Engineer: What surface of the target does this nanobody cover?

Analyst: A mostly helical face of Alba, a DNA/RNA-binding protein from Methanococcus maripaludis, together with the loops beside it. All the structures and binding effects here come from computation, not measurement.

Engineer: The target sequence is: MDNIVYVGNKGVMNYVLAVITQFNSENAQEVIVKARGKAISRAVDVEEMVTKRFMPEVKIKEINLGTDHIQGEDGKSINVSTIEIILFK

The starting nanobody is: QWQLVESGGGLVQAGGSLRLSCTASGFTFSRYIMGWYRQTAGNEREWVAFIFTNGFTIYADSVKGRFTISRDNAKNTVYLQMNSLKPEDTAVYYCAANDPRRVGPDHWGQGTPVTVSS

Predicted complex (target, then binder):
């Protein structure tokens, strides 16, 4: 909800900018990076760039893995892996 | 009716300096994250530097220590000071604006070419 960045199909830097904004411009103490499916790899890239390159004071507090059950275009239910990465400073 | 207009590109010898400018209109400049990207032939456009609304800056590793991004909100202008230029800095440089409230549309300039000769 608040201080959550949902990682989709845009370039990594768009999400990195959003995370940095939350910490620096909105003065958040925690930011949650969420993704599912193929976007999970991008979410990990987002966090690593934040924690290792741009804001080394920011650490990983917690990583939660899960499964969403969603309806595909053909009406069939499909299972999609999810990740929630909690960053804090 | 937003607009981003880059200037300051050109031909320069290795080791030299250039200052790029990008003047914005049609939106509230001070509320946007401003950035510079560059593109070489046959390659994807790559980010170079960003400056946040609070003045925080980030740089690509390849330019850190040589390039400085800055902004002047009174002039609606973002700058890229490029020092110690190398032939590999040759590219078309693009100005971009990002709304920090959205992971959304980028506003792009038309680009300004920079050529660094050896």
């Amino acid at each position: 909800m608040d201080n959550i960045v949902y990682v989709g199909n845009k370039g990594v830097m768009n999400y990195v900018l959003a995370v940095i904004t939350q910490f620096n411009s909105e003065n958040a103490q925690e930011v949650i990076v969420k993704a599912r499916g193929k976007a999970i790899s991008r979410a990990v890239d987002v966090e690593e760039m934040v924690t290792k390159r741009f804001m080394p004071e920011v650490k990983i507090k917690e990583i939660n893995l899960g499964t969403d059950h969603i309806q595909g275009e053909d009406g069939k239910s499909i299972n999609v892996s999810t990740i929630e990465i909690i960053l804090f400073k | 009716q937003w607009q981003l207009v880059e200037s300051g590109g050109g031909l320069v010898q290795a080791g030299g300096s250039l200052r790029l400018s990008c003047t914005a209109s049609g939106f509230t400049f001070s509320r946007y994250i401003m950035g510079w990207y560059r593109q070489t032939a046959g390659n994807e456009r790559e980010w170079v530097a960003f400056i946040f609304t609070n003045g925080f800056t980030i740089y690509a590793d390849s330019v850190k220590g040589r390039f400085t991004i800055s902004r002047d909100n009174a002039k609606n202008t973002v700058y890229l000071q490029m020092n110690s230029l190398k032939p590999e800095d040759t590219a078309v440089y693009y100005c971009a604006a990002n709304d920090p409230r959205r992971v959304g549309p980028d506003h792009w300039g038309q680009g300004t070419p920079v050529t660094v000769s050896s």

Numbering runs sequentially along each chain. Where do they meet?

Analyst: Binder framework residue W47 and CDR2 residues F50, F52, F56 and I58 cover a hydrophobic patch made of target M13, L17, I20 and F54. Binder D61 forms a salt bridge with target R53. In CDR3, V103 rests against target K10, N14 and Y15, with a backbone hydrogen bond to K10.

Engineer: Are T53V in CDR2 and N98R and D99E in CDR3 likely to hurt the interaction? T53 grazes target S25, N98 grazes target N14 and L17, and D99 has no lasting contact.

Analyst: No, predicted binding stays about the same, so the start remains the current lead. R98 lies against target N14 and L17 and hydrogen-bonds to the N14 backbone. Binder V103 loses its bond to target K10, so gains and losses may cancel.

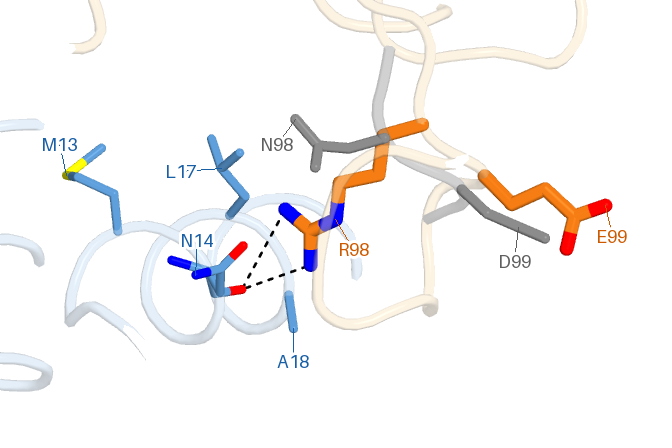
N98R and D99E with target M13, N14, L17 and A18; old side chains are gray, new ones orange and target residues blue. Here and below, any dashes link polar atoms that lie close in one sampled model; the text goes by what most predictions agree on, which may be fewer bonds.

Engineer: Classify the effect of N54D, V103N and P105D. N54 in CDR2 brushes target N24 and S25, V103 holds the site around target K10, and P105 in CDR3 has no stable partner.

Analyst: Essentially unchanged, by prediction. D105 forms a salt bridge with target K10. N103 keeps the backbone bond but packs only against target Y15, which may offset the new charge pair.

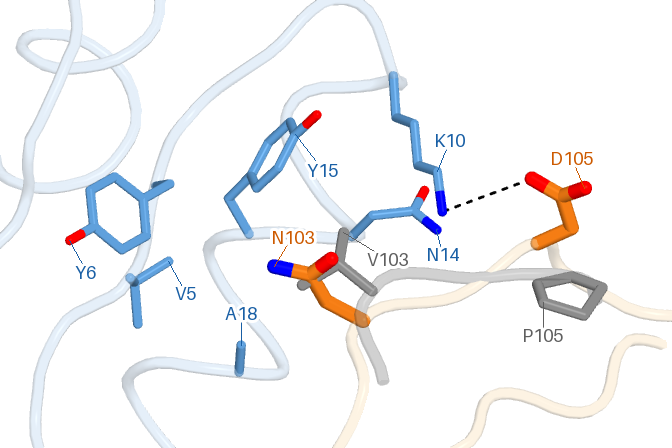
V103N and P105D with target K10, N14 and Y15.

Engineer: Do P100L, G104W and P105G in CDR3 make it bind better? P100 skims target T21, G104 skims target K10, and P105 holds nothing.

Analyst: No, it is predicted to bind far worse. No reliable placement emerges, so contacts cannot explain it. Exchanging glycine and prolines may disturb the loop's shape.

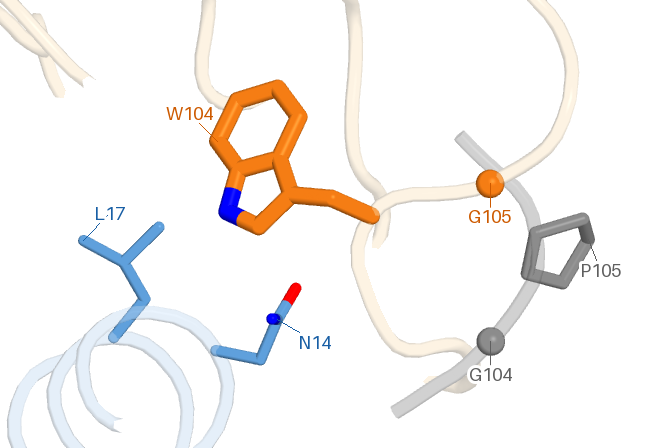
G104W and P105G with target N14 and L17, the old binder laid onto the new pose.

Engineer: How do T53S, N54K and Y59D in CDR2 affect the favourability of binding? The old residues only brush the target: T53 at S25, N54 at N24 and S25, and Y59 at R53 and F54.

Analyst: It is computed to be about the same. The D59 backbone bonds to target R53, while S53 and K54 remain marginal, so the swaps probably add little.

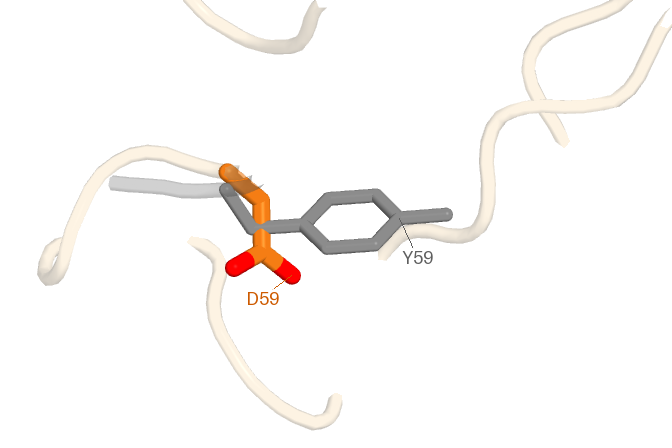
Y59D, with no target residue close enough to be drawn.

Engineer: Are I33T, F56L and P100S likely to hurt? I33 in CDR1 lightly touches target L17 and T21, F56 covers target I20, and P100 skims target T21.

Analyst: Yes, predicted binding weakens. S100 gains hydrogen bonds to target Q22 and E26, but L56 hardly reaches target I20, and binder F50, F52 and I58 each lose a hydrophobic contact. The polar gains may not repay that disruption.

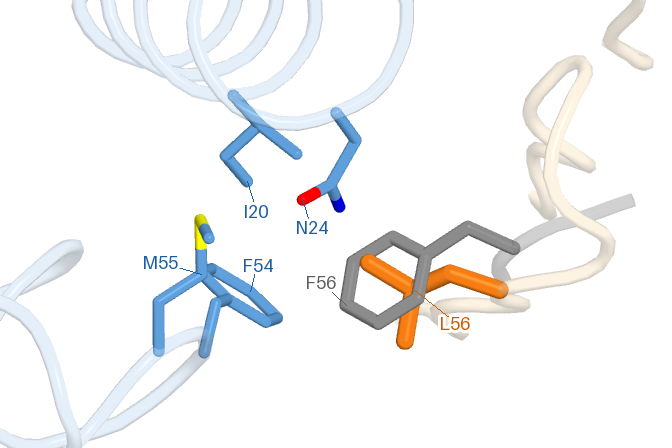
F56L with target I20, N24, F54 and M55.

Engineer: Classify D106S, at a CDR3 position with no persistent target contact.

Analyst: Predicted binding increases, and this mutant becomes the current lead. S106 makes no lasting contact either, so the contacts leave the gain unexplained. Removing the charge might help the loop settle.

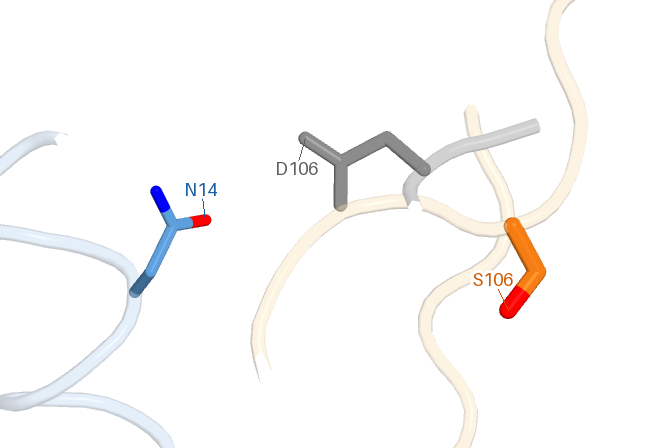
D106S with target N14.

Engineer: Does F52L improve binding? The ring sits on target L17 and I20.

Analyst: No, it is expected to bind worse. L52 touches target N24 instead. Leucine is hydrophobic too, but it probably cannot cover this stretch of helix as the broad ring does.

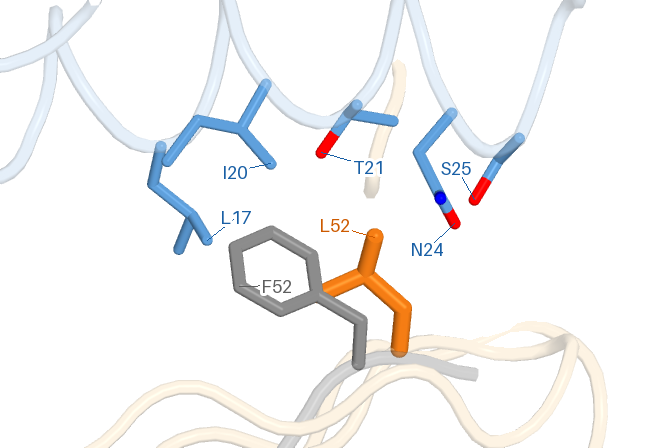
F52L with target L17, I20, T21, N24 and S25.

Engineer: How does favourability respond to F52L with T53L and V103W? F52 covers target L17 and I20, T53 grazes target S25, and V103 meets target K10, N14 and Y15.

Analyst: It drops sharply in the prediction, with no dependable bound arrangement. F52L is unfavourable alone, and tryptophan may overcrowd the valine's site, though the blame cannot be divided.

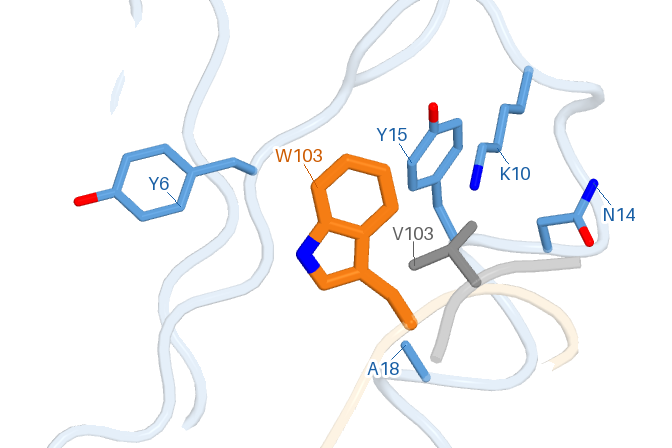
V103W with target Y6, K10, N14, Y15 and A18.

Engineer: Are F56L, N98D and D99E likely to hurt? F56 rests on target I20, N98 now rests on target L17, and D99 has no regular partner.

Analyst: Yes, modelled binding is far worse. L56 only skims the target, and neither acid holds a contact. Shrinking the ring and putting a charge near hydrophobic target L17 could both contribute.

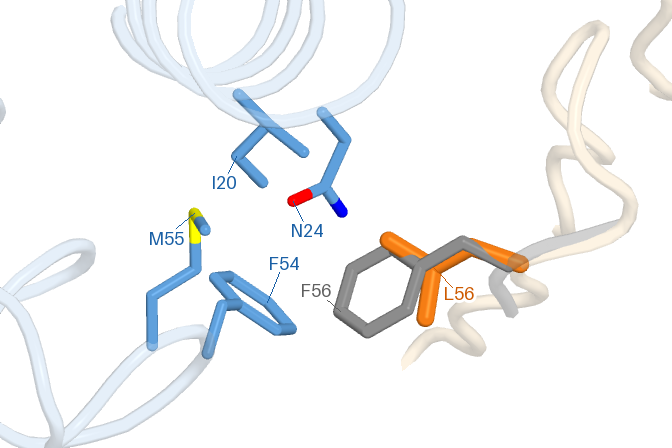
F56L with target I20, N24, F54 and M55.

Engineer: Classify T53S, D99E and R102K. T53 brushes target S25, and the two CDR3 residues have no consistent contact.

Analyst: Slightly increased, by prediction, so these swaps join D106S in the current lead. Their own contacts hardly change. Binder N54 and F56 engage target N24, and binder R101 reaches target M1, while V103 loses its bond to target K10. The small benefit looks indirect.

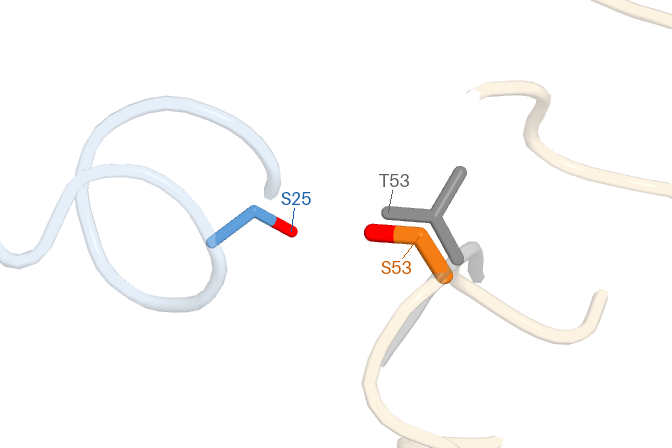
T53S with target S25.

Engineer: Do I33P, N98R and P100L make it bind better? I33 grazes target L17 and T21, N98 lies against target L17, and P100 grazes target T21.

Analyst: No, predicted binding stays about level. P33 meets target T21 and S25, R98 bonds to target T21, L100 meets target E26, and binder S53 bonds to target S25. Binder F50 loses target M13 and F52 loses target L17, perhaps balancing those gains.

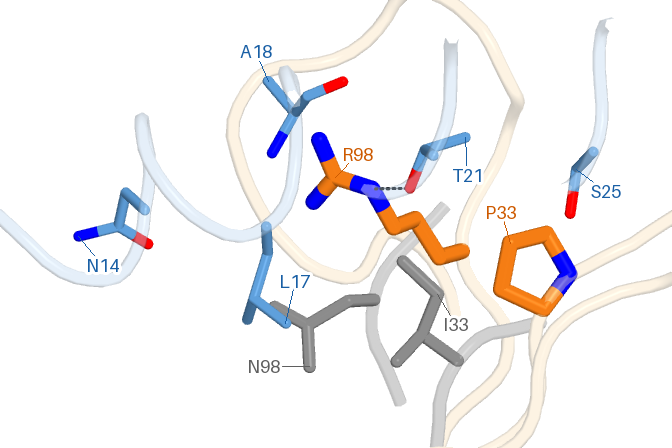
N98R and I33P with target L17, A18, T21 and S25.

Engineer: How is favourability affected by F29V, I33P and P100L? F29 in CDR1 has no stable contact, I33 skims target L17 and T21, and P100 skims target T21.

Analyst: It is predicted to rise, and the current lead takes all three swaps. P33 sits on target T21, L100 on target E26, and binder S53 bonds to target S25 through backbone and side chain. The previous mutant shares I33P and P100L, so the difference lies in adding F29V, keeping N98, or both. The contacts do not settle which.

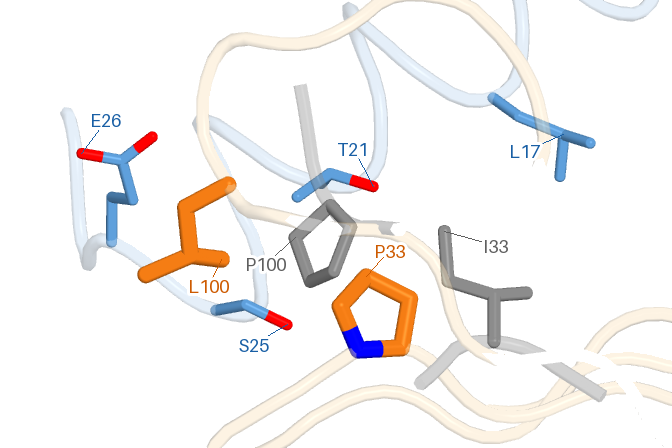
I33P and P100L with target L17, T21, S25 and E26.

Engineer: Is I58V likely to hurt? That CDR2 isoleucine leans on target F54.

Analyst: Yes, computed binding is weaker. V58 still touches target F54, but with one carbon fewer it may fill the space less well. Binder R101 also loses its bond to the target D2 backbone.

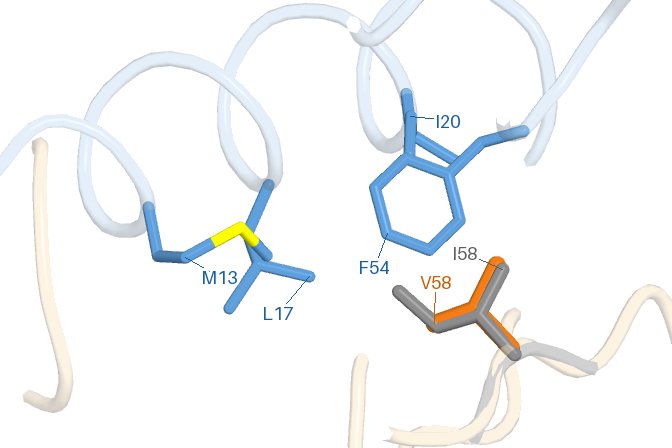
I58V with target M13, L17, I20 and F54.

Engineer: Classify S53Y. The serine nestles against target S25, bonding through both backbone and hydroxyl.

Analyst: Greatly decreased, in the prediction. Y53 keeps the backbone bond but loses the side-chain one, and binder L100 and R101 lose their packing against target E26. The bulky ring probably pushes this edge of the interface apart.

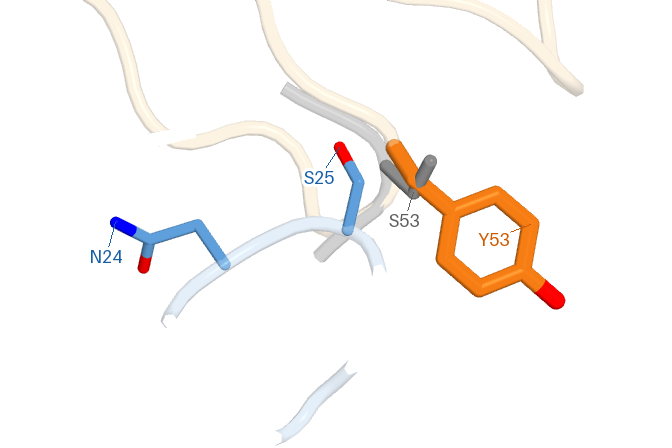
S53Y with target N24 and S25.

Engineer: Do Y32H, F52R and S53T improve binding? Y32 in CDR1 has no firm contact, F52 now covers target I20, T21 and N24, and S53 bonds to target S25.

Analyst: No, predicted binding is worse. R52 reaches target F54 and M55 and forms a salt bridge with target E57. T53 loses the bonds to target S25, which H32 only brushes. The binder seems to shift, giving up more than the salt bridge supplies.

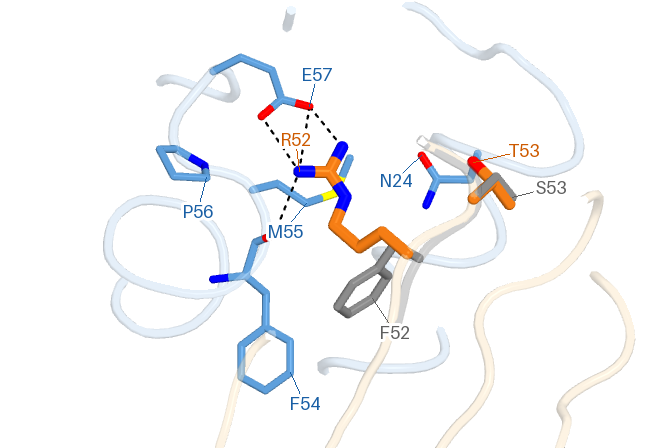
F52R and S53T with target N24, F54, M55 and E57, the old binder laid onto the new pose.

Engineer: What happens to favourability with S53R, N98R and L100P? S53 bonds to target S25, N98 now just grazes target L17, and L100 lies on target E26.

Analyst: It is computed to fall. R98 packs against target L17 and P100 still meets target E26, but binder R53 lacks the serine's side-chain bond, and binder R101 loses its bond to target D2 and its packing on E26. Those losses plausibly dominate, though no swap is isolated.

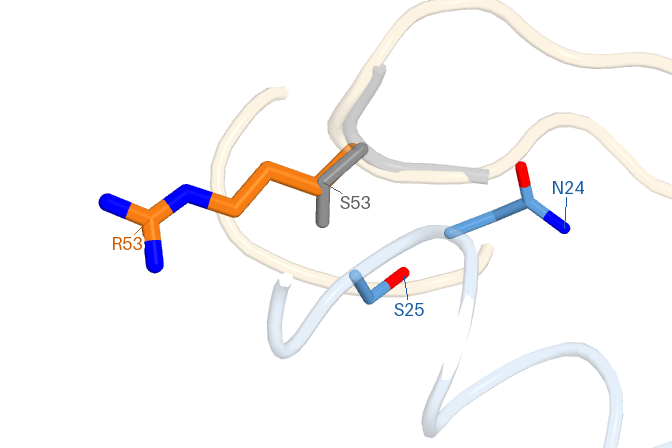
S53R with target N24 and S25.

Engineer: Is F56R likely to hurt? The ring now touches target I20, N24 and M55.

Analyst: No, predicted binding is about the same, and the current lead keeps F56. R56 gives up target I20 but retains N24 and M55, adding a hydrogen bond to N24 and a salt bridge with target E57. Its long chain and charged tip apparently make up for the ring.

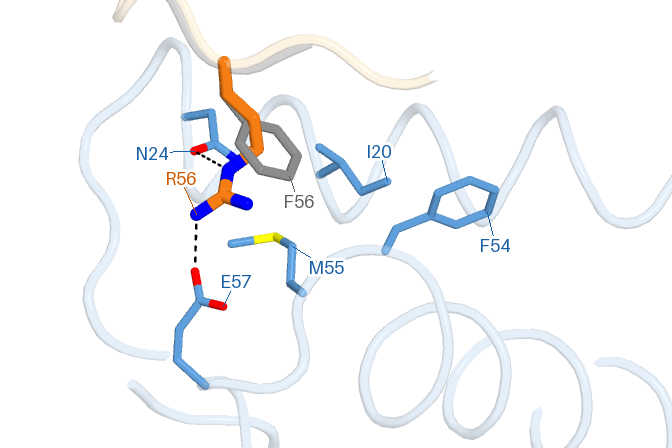
F56R with target I20, N24, M55 and E57.

Engineer: Classify F50L, F56T and R101E. F50 covers target L17, and F56 covers target I20, N24 and M55. R101 in CDR3 bonds to the target D2 backbone and forms a salt bridge with target E26.

Analyst: Predicted binding decreases greatly. L50 keeps target L17, but T56 scarcely reaches target N24, and E101 holds nothing. Charge reversal beside an acidic surface and the short side chain at binder position 56 are both likely costs.

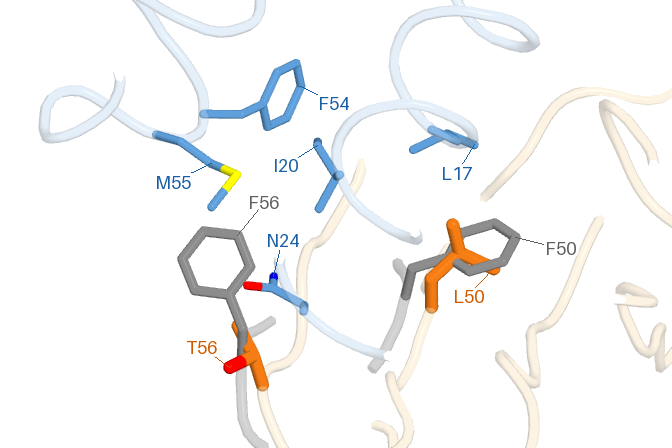
F56T and F50L with target L17, I20, N24, F54 and M55.

Engineer: Which design comes out best overall?

Analyst: The one carrying F29V, I33P, T53S, D99E, P100L, R102K and D106S. It is predicted to bind far better than the start, with a confidently modelled interface. Its sequence is: QWQLVESGGGLVQAGGSLRLSCTASGFTVSRYPMGWYRQTAGNEREWVAFIFSNGFTIYADSVKGRFTISRDNAKNTVYLQMNSLKPEDTAVYYCAANELRKVGPSHWGQGTPVTVSS

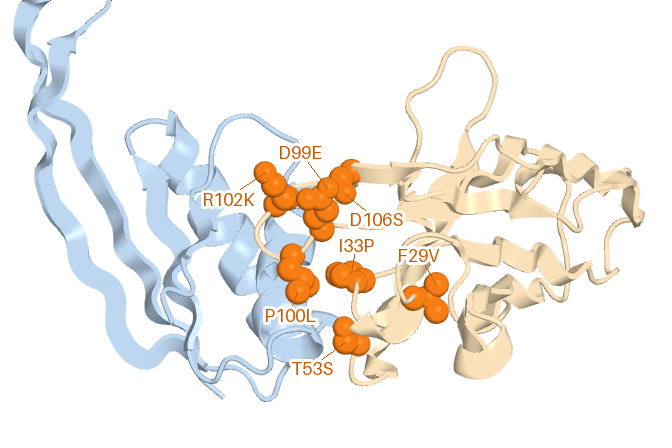
The whole final complex, target pale blue and binder pale orange, with side chains that differ from the start as orange spheres.

Engineer: What does this target want from a binder?

Analyst: The predictions favor large hydrophobic side chains over target M13, L17, I20 and F54, supplied by binder W47, F50, F52, F56 and I58. Single swaps support phenylalanine over leucine at 52 and isoleucine over valine at 58, while 56 accepts phenylalanine or arginine.

Around that patch, they favor a small hydrogen-bonding serine at binder 53 facing target S25, beside binder N54 bonding to target N24. Binder P33 covers target T21, L100 and positively charged R101 meet target E26, V103 sits by target N14 and Y15, and D61 pairs with target R53, though none of those is tested alone. Serine also does better than aspartate at binder 106.

The predictions argue against trimming the hydrophobic residues or putting bulk at binder 53. Less certainly, since those swaps come in groups, they disfavor acids at binder 98 and 101 and tryptophan at 103 or 104. New hydrogen bonds and salt bridges often bring no predicted gain when existing packing is lost along the way.